User: What chemical problem does this site on Immunity protein 53, from Bacteroidota, pose for an antibody Fv?

Target: MEILDWIQNWFKDNCDGDWEQGEGIQITTLENPGWEIEIDISNTSIANITIDGILNEKSKKDWYGVKIENQRFTASGDAGKLKFLLELFREMIEKIEN

Starting Fv: VH: QVQLVQSGAELKKPGASVKLSCKASGYTFKYSYVSWVKQATGQGLEWIGEIVPAWDRTYYNEKFKGRATLTADKSTSTAYMELRSLRSEDSAVYFCARADYNGRLEIWGTGTTVTVSS VL: DIQMTQSPSSLSASVGDRVTITCKASDHLDDGVAWYQQKPGQAPRLLISGTSRLETGVPSRFSGSGTGKDYTLTISSLQPEDFATYYCQQSEDDTTTFGGGTKVEIK

In silico complex, binder last:
């Protein structure tokens, strides 16, 4: 399944009348430049997971980071990483649910 | 208005350490680069390294790697540079600067003078 | 690390003169150079980025050019306020190197 369809379906499946009234999914651009994705995971199988910040960095122009804390998935990366960050979230959800 | 306010002058003895601060205001500190540059009296500019506060991304000039440590406190928008095992040739003005991802030093602090004397 | 050799180390010139400062890189630069001006007792000021792009507020008498390993800063008509030291900079491959500086003295 294409990642845009997957994240859209995941969002729909997580709506329960309360969850979507919170922070939901936030995708923003960064100044340096890059992307940041923040997802409220309180209603998910990974809600009780904590991941201290993990940084994968090959250069100033090729990097990403991921963390889970306080029931929030946070991932950031360089300007070319939007799709990759979404795929990273999908991978974590699917690995735990399987 | 973008500003970088640096800590005051330091007088140290050889073998000591110094930790300099650089407080940022007027921009998003978390995802900007903060560079550190050394200038000994009457000498040129020497890049020490830089940090992006988010994810603690750091880059060092090999000459300073092992003696210099760059850190940042996002809650106070303050970058730090610690230099250990000080020698007389470490006497210099130390600047912090906001850099872009191409390493261009757009905004500079006023500098902190470090004097190392026995 | 790519080394930057800047010349001359100093020069004296009169108001109105054309001044040229050069930097030579030890290896080819894809991202070009930046140029900085520093007056006594002050922090450096960014003048030019991307080899030739003039920063906001920098007078048009300043210009930059170059490619590969060879770069120049030109002041087309030197003014009294241009008395300063000038530095070139490269930032290839996540490292930064400055030239040794050129002190411009007004006669």
């Amino acid at each position: 399944m294409e990642i845009l369809d997957w994240i859209q379906n995941w969002f729909k499946d997580n709506c329960d009348g309360d969850w979507e009234q919170g922070e939901g999914i936030q995708i923003t651009t960064l100044e340096n430049p890059g992307w940041e994705i923040e997802i409220d995971i309180s209603n998910t199988s990974i809600a009780n997971i904590t991941i201290d910040g993990i940084l994968n960095e090959k250069s100033k122009k090729d990097w990403y980071g991921v963390k889970i804390e306080n029931q929030r998935f946070t991932a950031s990366g360089d300007a070319g990483k939007l799709k990759f960050l979404l795929e990273l979230f999908r991978e974590m959800i699917e690995k735990i649910e399987n | 208005q973008v500003q970088l306010v640096q800590s005051g002058a330091e007088l140290k003895k050889p073998g000591a350490s110094v930790k300099l601060s650089c407080k940022a205001s007027g921009y998003t500190f978390k995802y900007s680069y903060v560079s550190w540059v050394k200038q000994a009296t009457g000498q040129g500019l020497e890049w020490i390294g830089e940090i992006v506060p988010a994810w603690d991304r750091t880059y060092y000039n090999e000459k300073f790697k092992g003696r210099a440590t760059l850190t940042a406190d996002k809650s106070t928008s303050t970058a730090y540079m610690e230099l250990r095992s000080l020698r007389s040739e470490d006497s210099a003005v130390y600047f912090c600067a906001r850099a872009d991802y191409n390493g261009r030093l757009e905004i500079w602090g006023t500098g902190t003078t470090v004097t190392v004397s026995s | 690390d790519i080394q930057m050799t800047q010349s001359p180390s100093s020069l004296s010139a009169s108001v109105g003169d054309r001044v040229t400062i050069t930097c030579k890189a030890s290896d080819h630069l894809d991202d070009g150079v930046a140029w900085y001006q520093q007056k006594p007792g002050q922090a450096p000021r960014l003048l030019i980025s991307g080899t030739s792009r003039l920063e906001t507020g920098v007078p048009s008498r300043f210009s930059g050019s170059g490619t590969g390993k060879d770069y120049t800063l030109t002041i087309s008509s030197l003014q009294p306020e241009d008395f300063a030291t000038y530095y070139c900079q490269q930032s290839e491959d996540d490292t930064t190197t400055f030239g040794g500086g050129t002190k411009v003295e007004i006669k």

Reply: It mixes exposed hydrophobic strand residues with acids and lysines, so a binder must cover nonpolar surface while accommodating both charges. Every structure and outcome here is a computed prediction, with no laboratory measurement behind it.

H: and L: mark the binder's heavy and light chains, numbered sequentially; target residues have no prefix. Each variant is compared with the parent, the best design so far, and its edits carry forward only if it does better.

User: Is H:Lys30Thr + H:Val52Ile predicted to weaken binding?

Reply: Yes. In the parent, H:Lys30 in CDR-H1 only grazes Glu36, as H:Val52 in CDR-H2 does Asn32. The variant has no reliable placement, and such light contacts don't explain why.

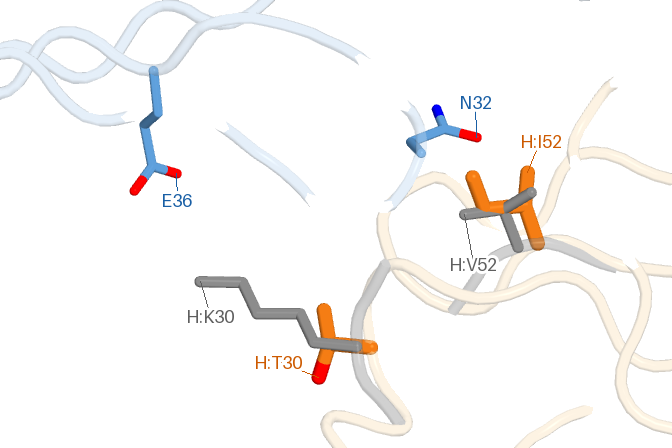
H:Lys30Thr and H:Val52Ile near Glu36 and Asn32, with old side chains gray, new ones orange and target residues blue. Only one of the repeated predictions is pictured each time, with dashes for its possible hydrogen bonds; some don't hold up in repeat predictions, and the text doesn't count them.

User: How does H:Trp55Val + H:Tyr101Glu alter the modelled interaction?

Reply: It diminishes it, leaving the pose uncertain. H:Trp55 in CDR-H2 lies across Gly53, Trp63, Gly65, Val66, Lys67 and Ser76, a patch probably too broad for valine. Glutamate also removes the CDR-H3 ring that rests on Pro33 and Lys61.

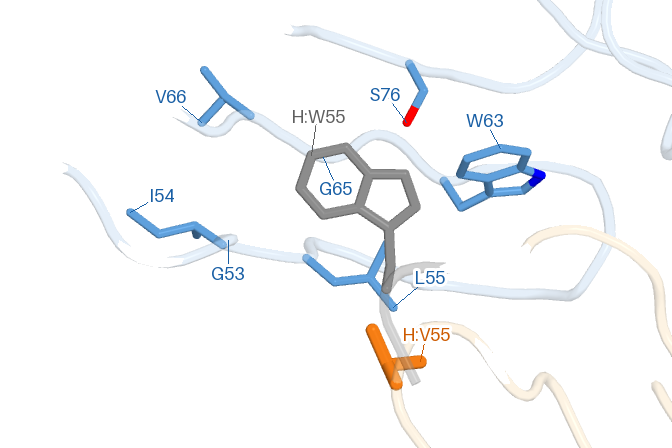
H:Trp55Val near Trp63, Gly65 and Val66.

User: Does H:Glu50Asp + H:Tyr101Ile make the binder less effective?

Reply: No, it is predicted to be more effective, and becomes the parent. The shorter CDR-H2 acid keeps the Lys60 salt bridge, while isoleucine adds Lys60 to its packing against Pro33 and Lys61. Lysine's hydrocarbon stem plausibly suits an aliphatic neighbor, though either edit could be responsible. H:Tyr31 loses its Ser76 hydrogen bond.

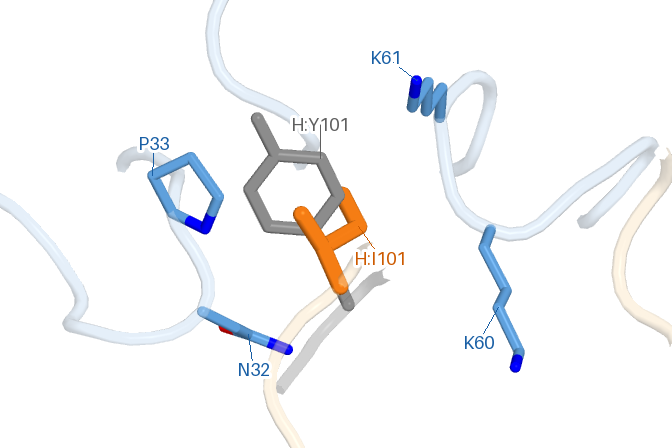
H:Tyr101Ile beside Pro33, Lys60 and Lys61.

User: Does H:Thr28His + H:Asp50Gln lose or gain predicted affinity?

Reply: It loses a great deal, with no dependable pose. H:Thr28 in CDR-H1 merely brushes Glu31, so the likelier cause is neutral glutamine, which cannot form the Lys60 salt bridge.

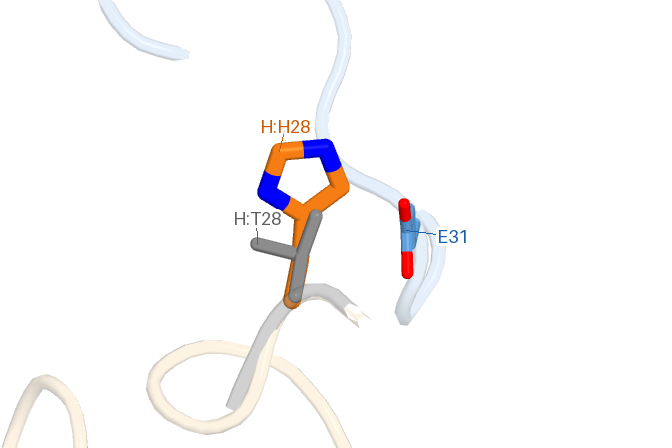
H:Thr28His near Glu31, with the variant laid onto the earlier design's pose.

User: Does H:Thr28Arg + H:Tyr59Phe hold the target more tightly?

Reply: The prediction says yes, so both edits carry forward. Arginine packs against Glu31 and forms a salt bridge. In CDR-H2, phenylalanine stays against Glu57 and Lys60 but gives up tyrosine's hydrogen bonds and Ser59 contact, while H:Trp55 leaves Gly53. The new charge pair may outweigh those losses.

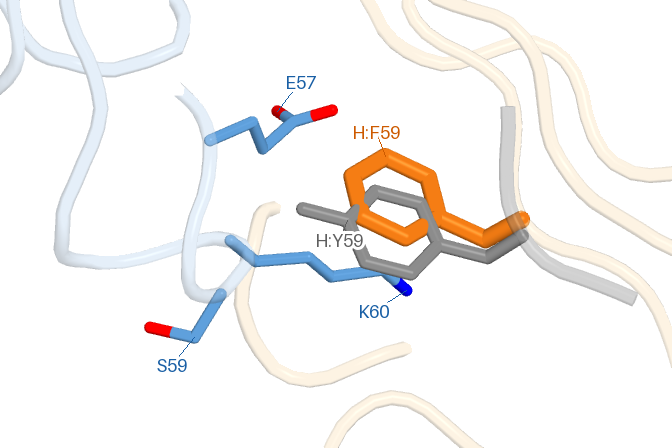
H:Tyr59Phe beside Glu57, Ser59 and Lys60.

User: Where does H:Tyr33Asp + H:Asp50Thr stand against the parent?

Reply: Far behind in predicted binding. The CDR-H1 ring packing against Asn32 and Lys60 becomes an aspartate that just skims Asn32, and threonine drops the Lys60 salt bridge. A new bridge from L:Asp31 to Lys61 apparently cannot compensate.

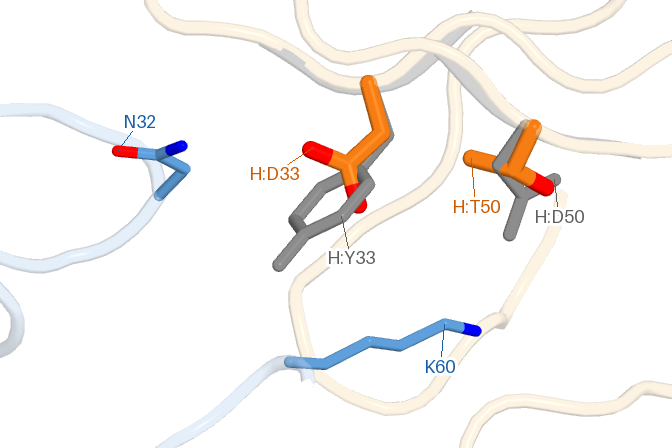
H:Tyr33Asp and H:Asp50Thr near Asn32 and Lys60.

User: Should H:Tyr31Trp + H:Asp50Ile weaken binding?

Reply: Yes, sharply in the prediction, which finds no convincing pose. H:Tyr31 in CDR-H1 packs against Leu30 and hydrogen-bonds to Glu36. Tryptophan lacks its hydroxyl, and isoleucine offers Lys60 no charge; both may matter.

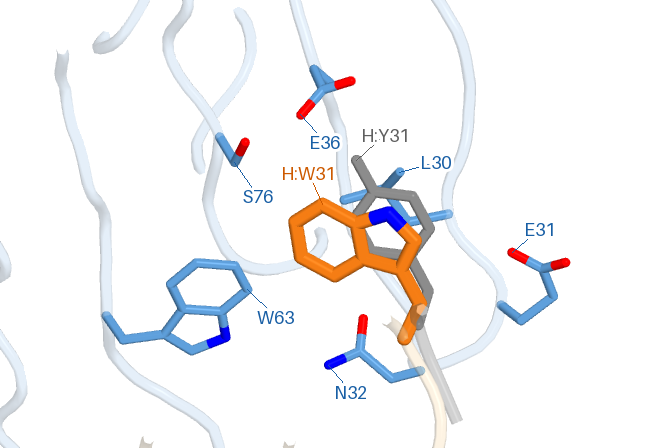
H:Tyr31Trp near Leu30, Glu36 and Ser76.

User: What does H:Tyr33Phe + H:Glu106Leu do to the computed interaction?

Reply: It enhances it, making this the parent. Phenylalanine preserves the packing against Asn32 and Lys60, suggesting the hydroxyl is dispensable. Neither side chain at H:106 in CDR-H3 steadily touches the target, so contacts leave the gain unexplained.

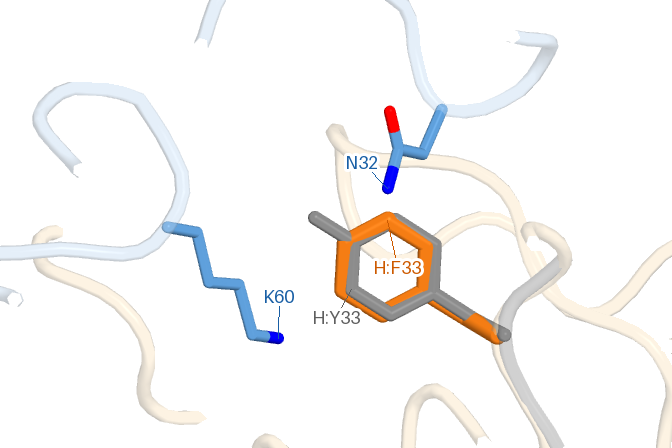
H:Tyr33Phe beside Asn32 and Lys60.

User: Is H:Phe59Tyr + H:Ile101Thr expected to be less effective?

Reply: Yes. Tyrosine regains hydrogen bonds to Glu57 and the Lys60 backbone, but threonine touches only Lys61, where isoleucine also covers Asn32, Pro33 and Lys60. That packing seems worth more than the restored bonds.

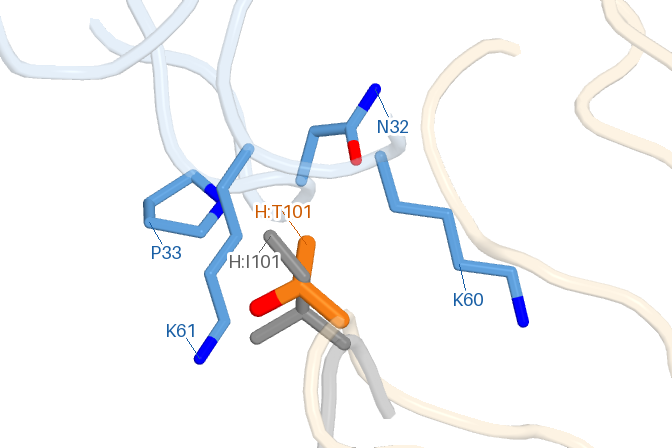
H:Ile101Thr near Pro33, Lys60 and Lys61.

User: Does modelled affinity rise or fall with H:Phe33Tyr + H:Arg57Lys?

Reply: It falls steeply, and the pose becomes unreliable. H:Arg57 in CDR-H2 lies against Leu55 and Trp63, forms a salt bridge with Glu57 and hydrogen-bonds to the Lys60 backbone. Lysine keeps the charge but lacks the flat, branching guanidinium. Earlier parents accommodate H:Tyr33, making lysine the stronger suspect.

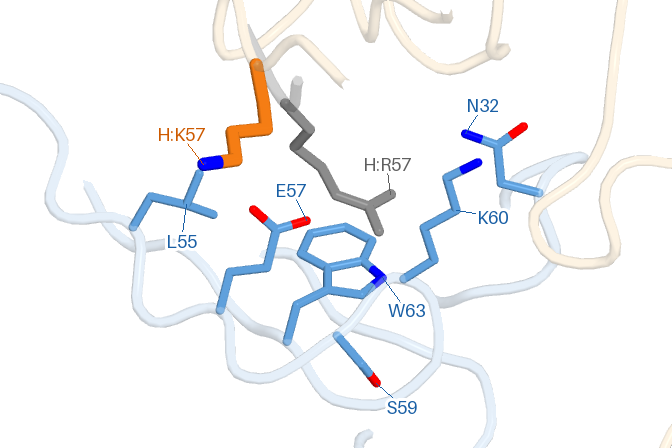
H:Arg57Lys near Leu55, Glu57 and Trp63.

User: Does H:Phe33Tyr + H:Arg57Asn tighten the grip?

Reply: No, the predicted grip loosens greatly. Tyrosine packs as phenylalanine does. Asparagine touches Leu55 and hydrogen-bonds to Glu57, but loses the salt bridge, Trp63 and the Lys60 backbone, probably being too short and uncharged. H:Asn102 also loses its Lys61 hydrogen bond.

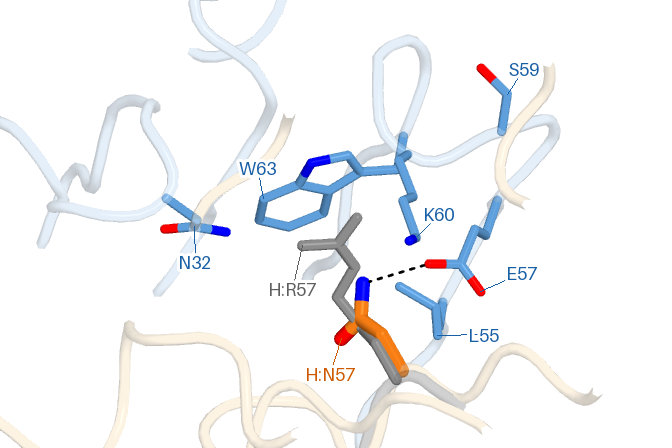
H:Arg57Asn near Leu55, Glu57 and Trp63.

User: Where does H:Tyr31Trp + H:Arg57Trp place in predicted binding?

Reply: Far behind the parent. H:Trp31 retains Leu30 but loses the side-chain hydrogen bonds to Glu36 and Ser76. H:Trp57 packs widely without the Glu57 salt bridge, and H:Trp55 slips off Trp63 and Lys67. Bulk appears a poor substitute for polar pairing.

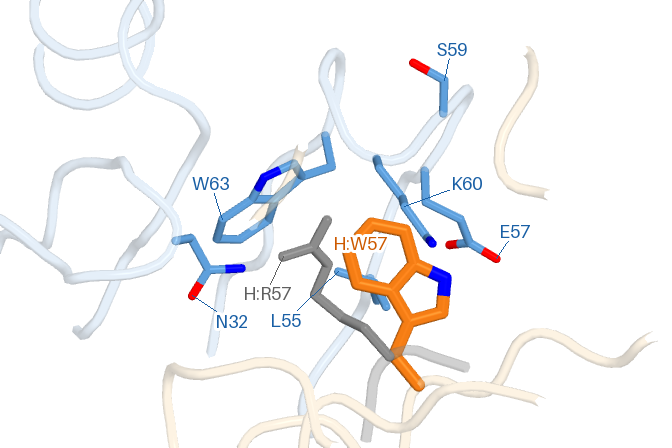
H:Arg57Trp near Leu55, Glu57, Lys60 and Trp63.

User: Does H:Trp55Leu + H:Arg57Lys weaken computed binding?

Reply: Yes, severely, with no trustworthy pose. Leucine can neither match the indole's spread from Trp63 to Lys67 nor hydrogen-bond to Ser76. Lysine again replaces the arginine at Glu57, so the blame cannot be divided.

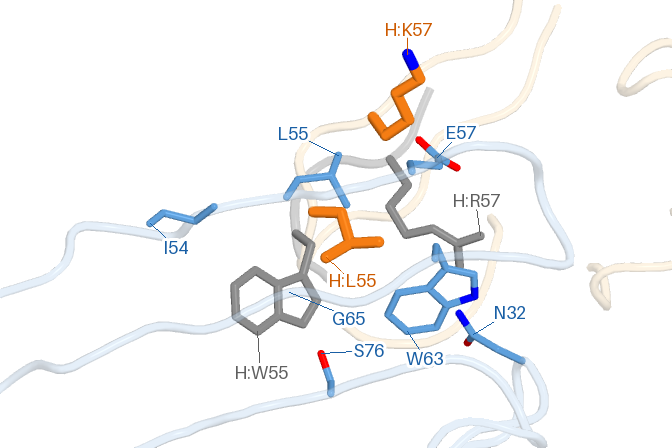
H:Trp55Leu and H:Arg57Lys near Glu57, Trp63 and Ser76.

User: How does H:Arg28Tyr + H:Tyr31Leu change the predicted interaction?

Reply: It greatly diminishes it. H:Tyr28 hardly reaches Glu31, which pairs with H:Arg98 instead. Leucine keeps Leu30 covered but cannot hydrogen-bond to Glu36 or Ser76, suggesting that hydrophobicity alone is insufficient here.

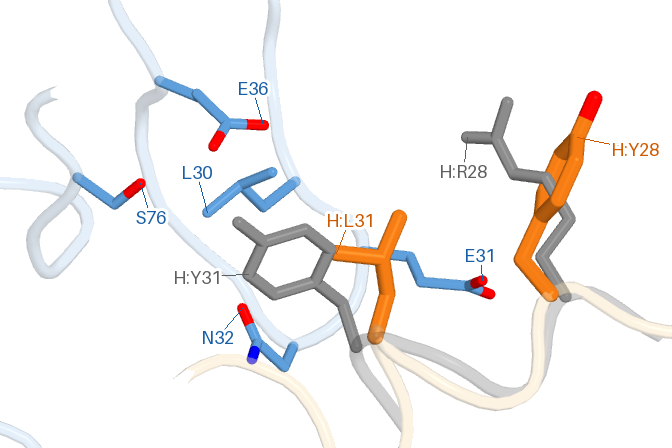
H:Arg28Tyr and H:Tyr31Leu near Leu30, Glu31 and Glu36.

User: Does H:Thr58Val + H:Ile101Lys make a less effective binder?

Reply: Yes, by prediction. H:58 in CDR-H2 makes no lasting target contact either way. Lysine retains Pro33 and Lys61 but loses Asn32 and Lys60, and its charge may be unwelcome beside the target's lysines.

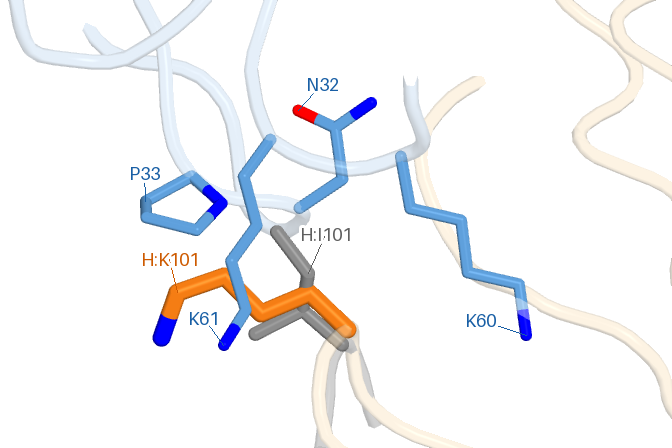
H:Ile101Lys near Pro33, Lys60 and Lys61.

User: Does H:Arg28Glu + H:Trp55Tyr gain or lose expected affinity?

Reply: It loses affinity. Glutamate replaces the Glu31 salt bridge with a like charge. Tyrosine keeps Trp63 and Gly65 and hydrogen-bonds to the Gly65 and Val66 backbone, but shifts toward Leu55, leaving Lys67 and Ser76. A new bridge from H:Lys30 to Glu36 seemingly falls short of compensating.

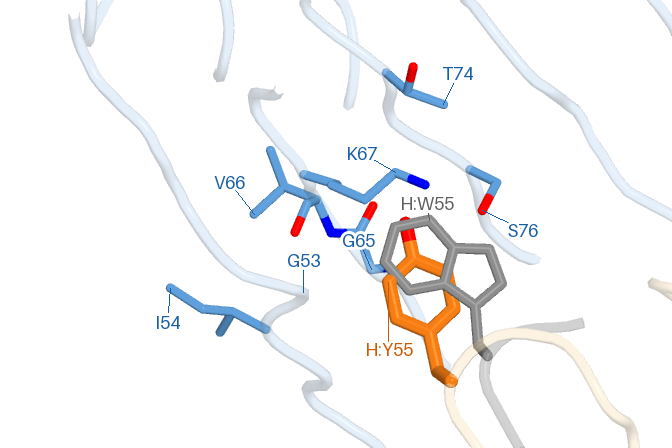
H:Trp55Tyr near Gly65, Val66, Lys67 and Ser76.

User: Does H:Arg28Ile + H:Asp50Gly hold on more tightly?

Reply: No, its modelled hold is much looser. The salt bridges these positions make to Glu31 and Lys60 vanish. Glu31 finds other partners in H:Ser32 and H:Arg98, while Lys60 gains none, which points toward the missing acid.

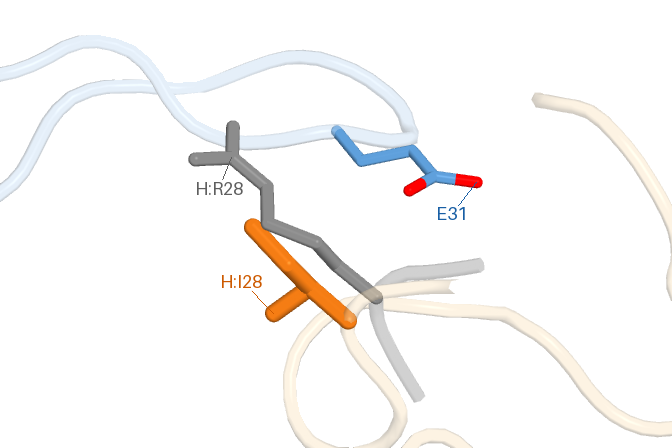
H:Arg28Ile near Glu31.

User: Where does H:Arg28Asn + H:Phe59Asp stand?

Reply: Far behind the parent in predicted binding. Asparagine touches Glu31 without a salt bridge. Aspartate gains one with Lys60, but loses the ring's packing against Glu57, an acid that may repel it.

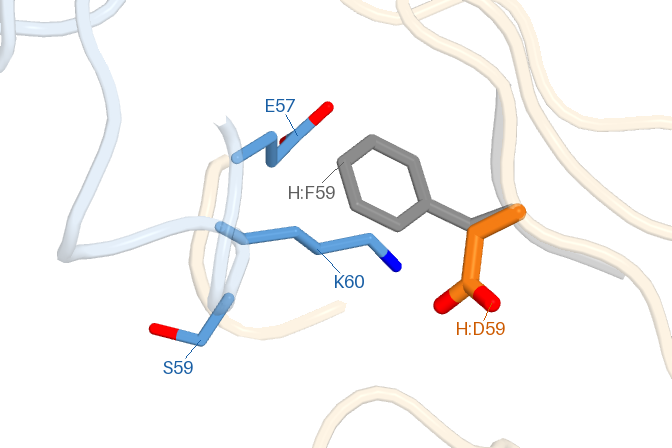
H:Phe59Asp near Glu57, Ser59 and Lys60.

User: Which design is best overall?

Reply: The one carrying H:Thr28Arg + H:Tyr33Phe + H:Glu50Asp + H:Tyr59Phe + H:Tyr101Ile + H:Glu106Leu. It is predicted to bind far better than the start, with a confidently modelled interface.

Final Fv: VH: QVQLVQSGAELKKPGASVKLSCKASGYRFKYSFVSWVKQATGQGLEWIGDIVPAWDRTFYNEKFKGRATLTADKSTSTAYMELRSLRSEDSAVYFCARADINGRLLIWGTGTTVTVSS VL: DIQMTQSPSSLSASVGDRVTITCKASDHLDDGVAWYQQKPGQAPRLLISGTSRLETGVPSRFSGSGTGKDYTLTISSLQPEDFATYYCQQSEDDTTTFGGGTKVEIK

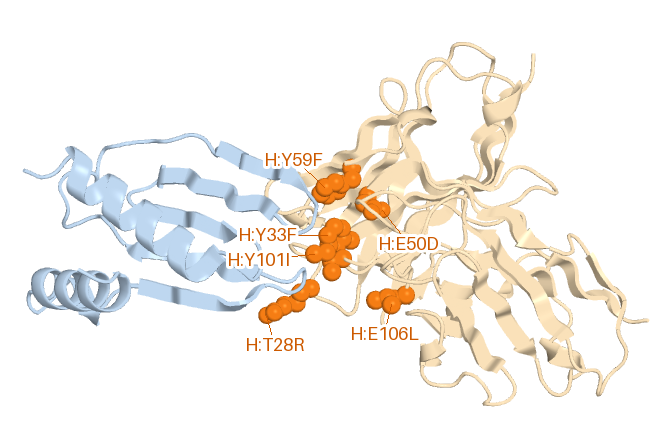
The final complex, with the target pale blue, the binder pale orange and side chains that differ from the start as orange spheres.

User: What does this target want from a binder?

Reply: Edits come in pairs, so individual preferences are inferences. The predictions favor surrounding Lys60 with an acid at H:50, aromatic rings at H:33 and H:59, and isoleucine at H:101, with L:Asp94 hydrogen-bonding to its backbone. They favor arginines at H:57 and H:28 for Glu57 and Glu31, tyrosine at H:31 to cover Leu30 and bond to Glu36 and Ser76, and tryptophan at H:55 across the strands around Gly65.

They disfavor neutralizing H:50, replacing H:Arg57 even with lysine, shrinking H:Trp55, swapping the H:31, H:33 or H:59 rings for small side chains, and putting charged or small polar residues at H:101.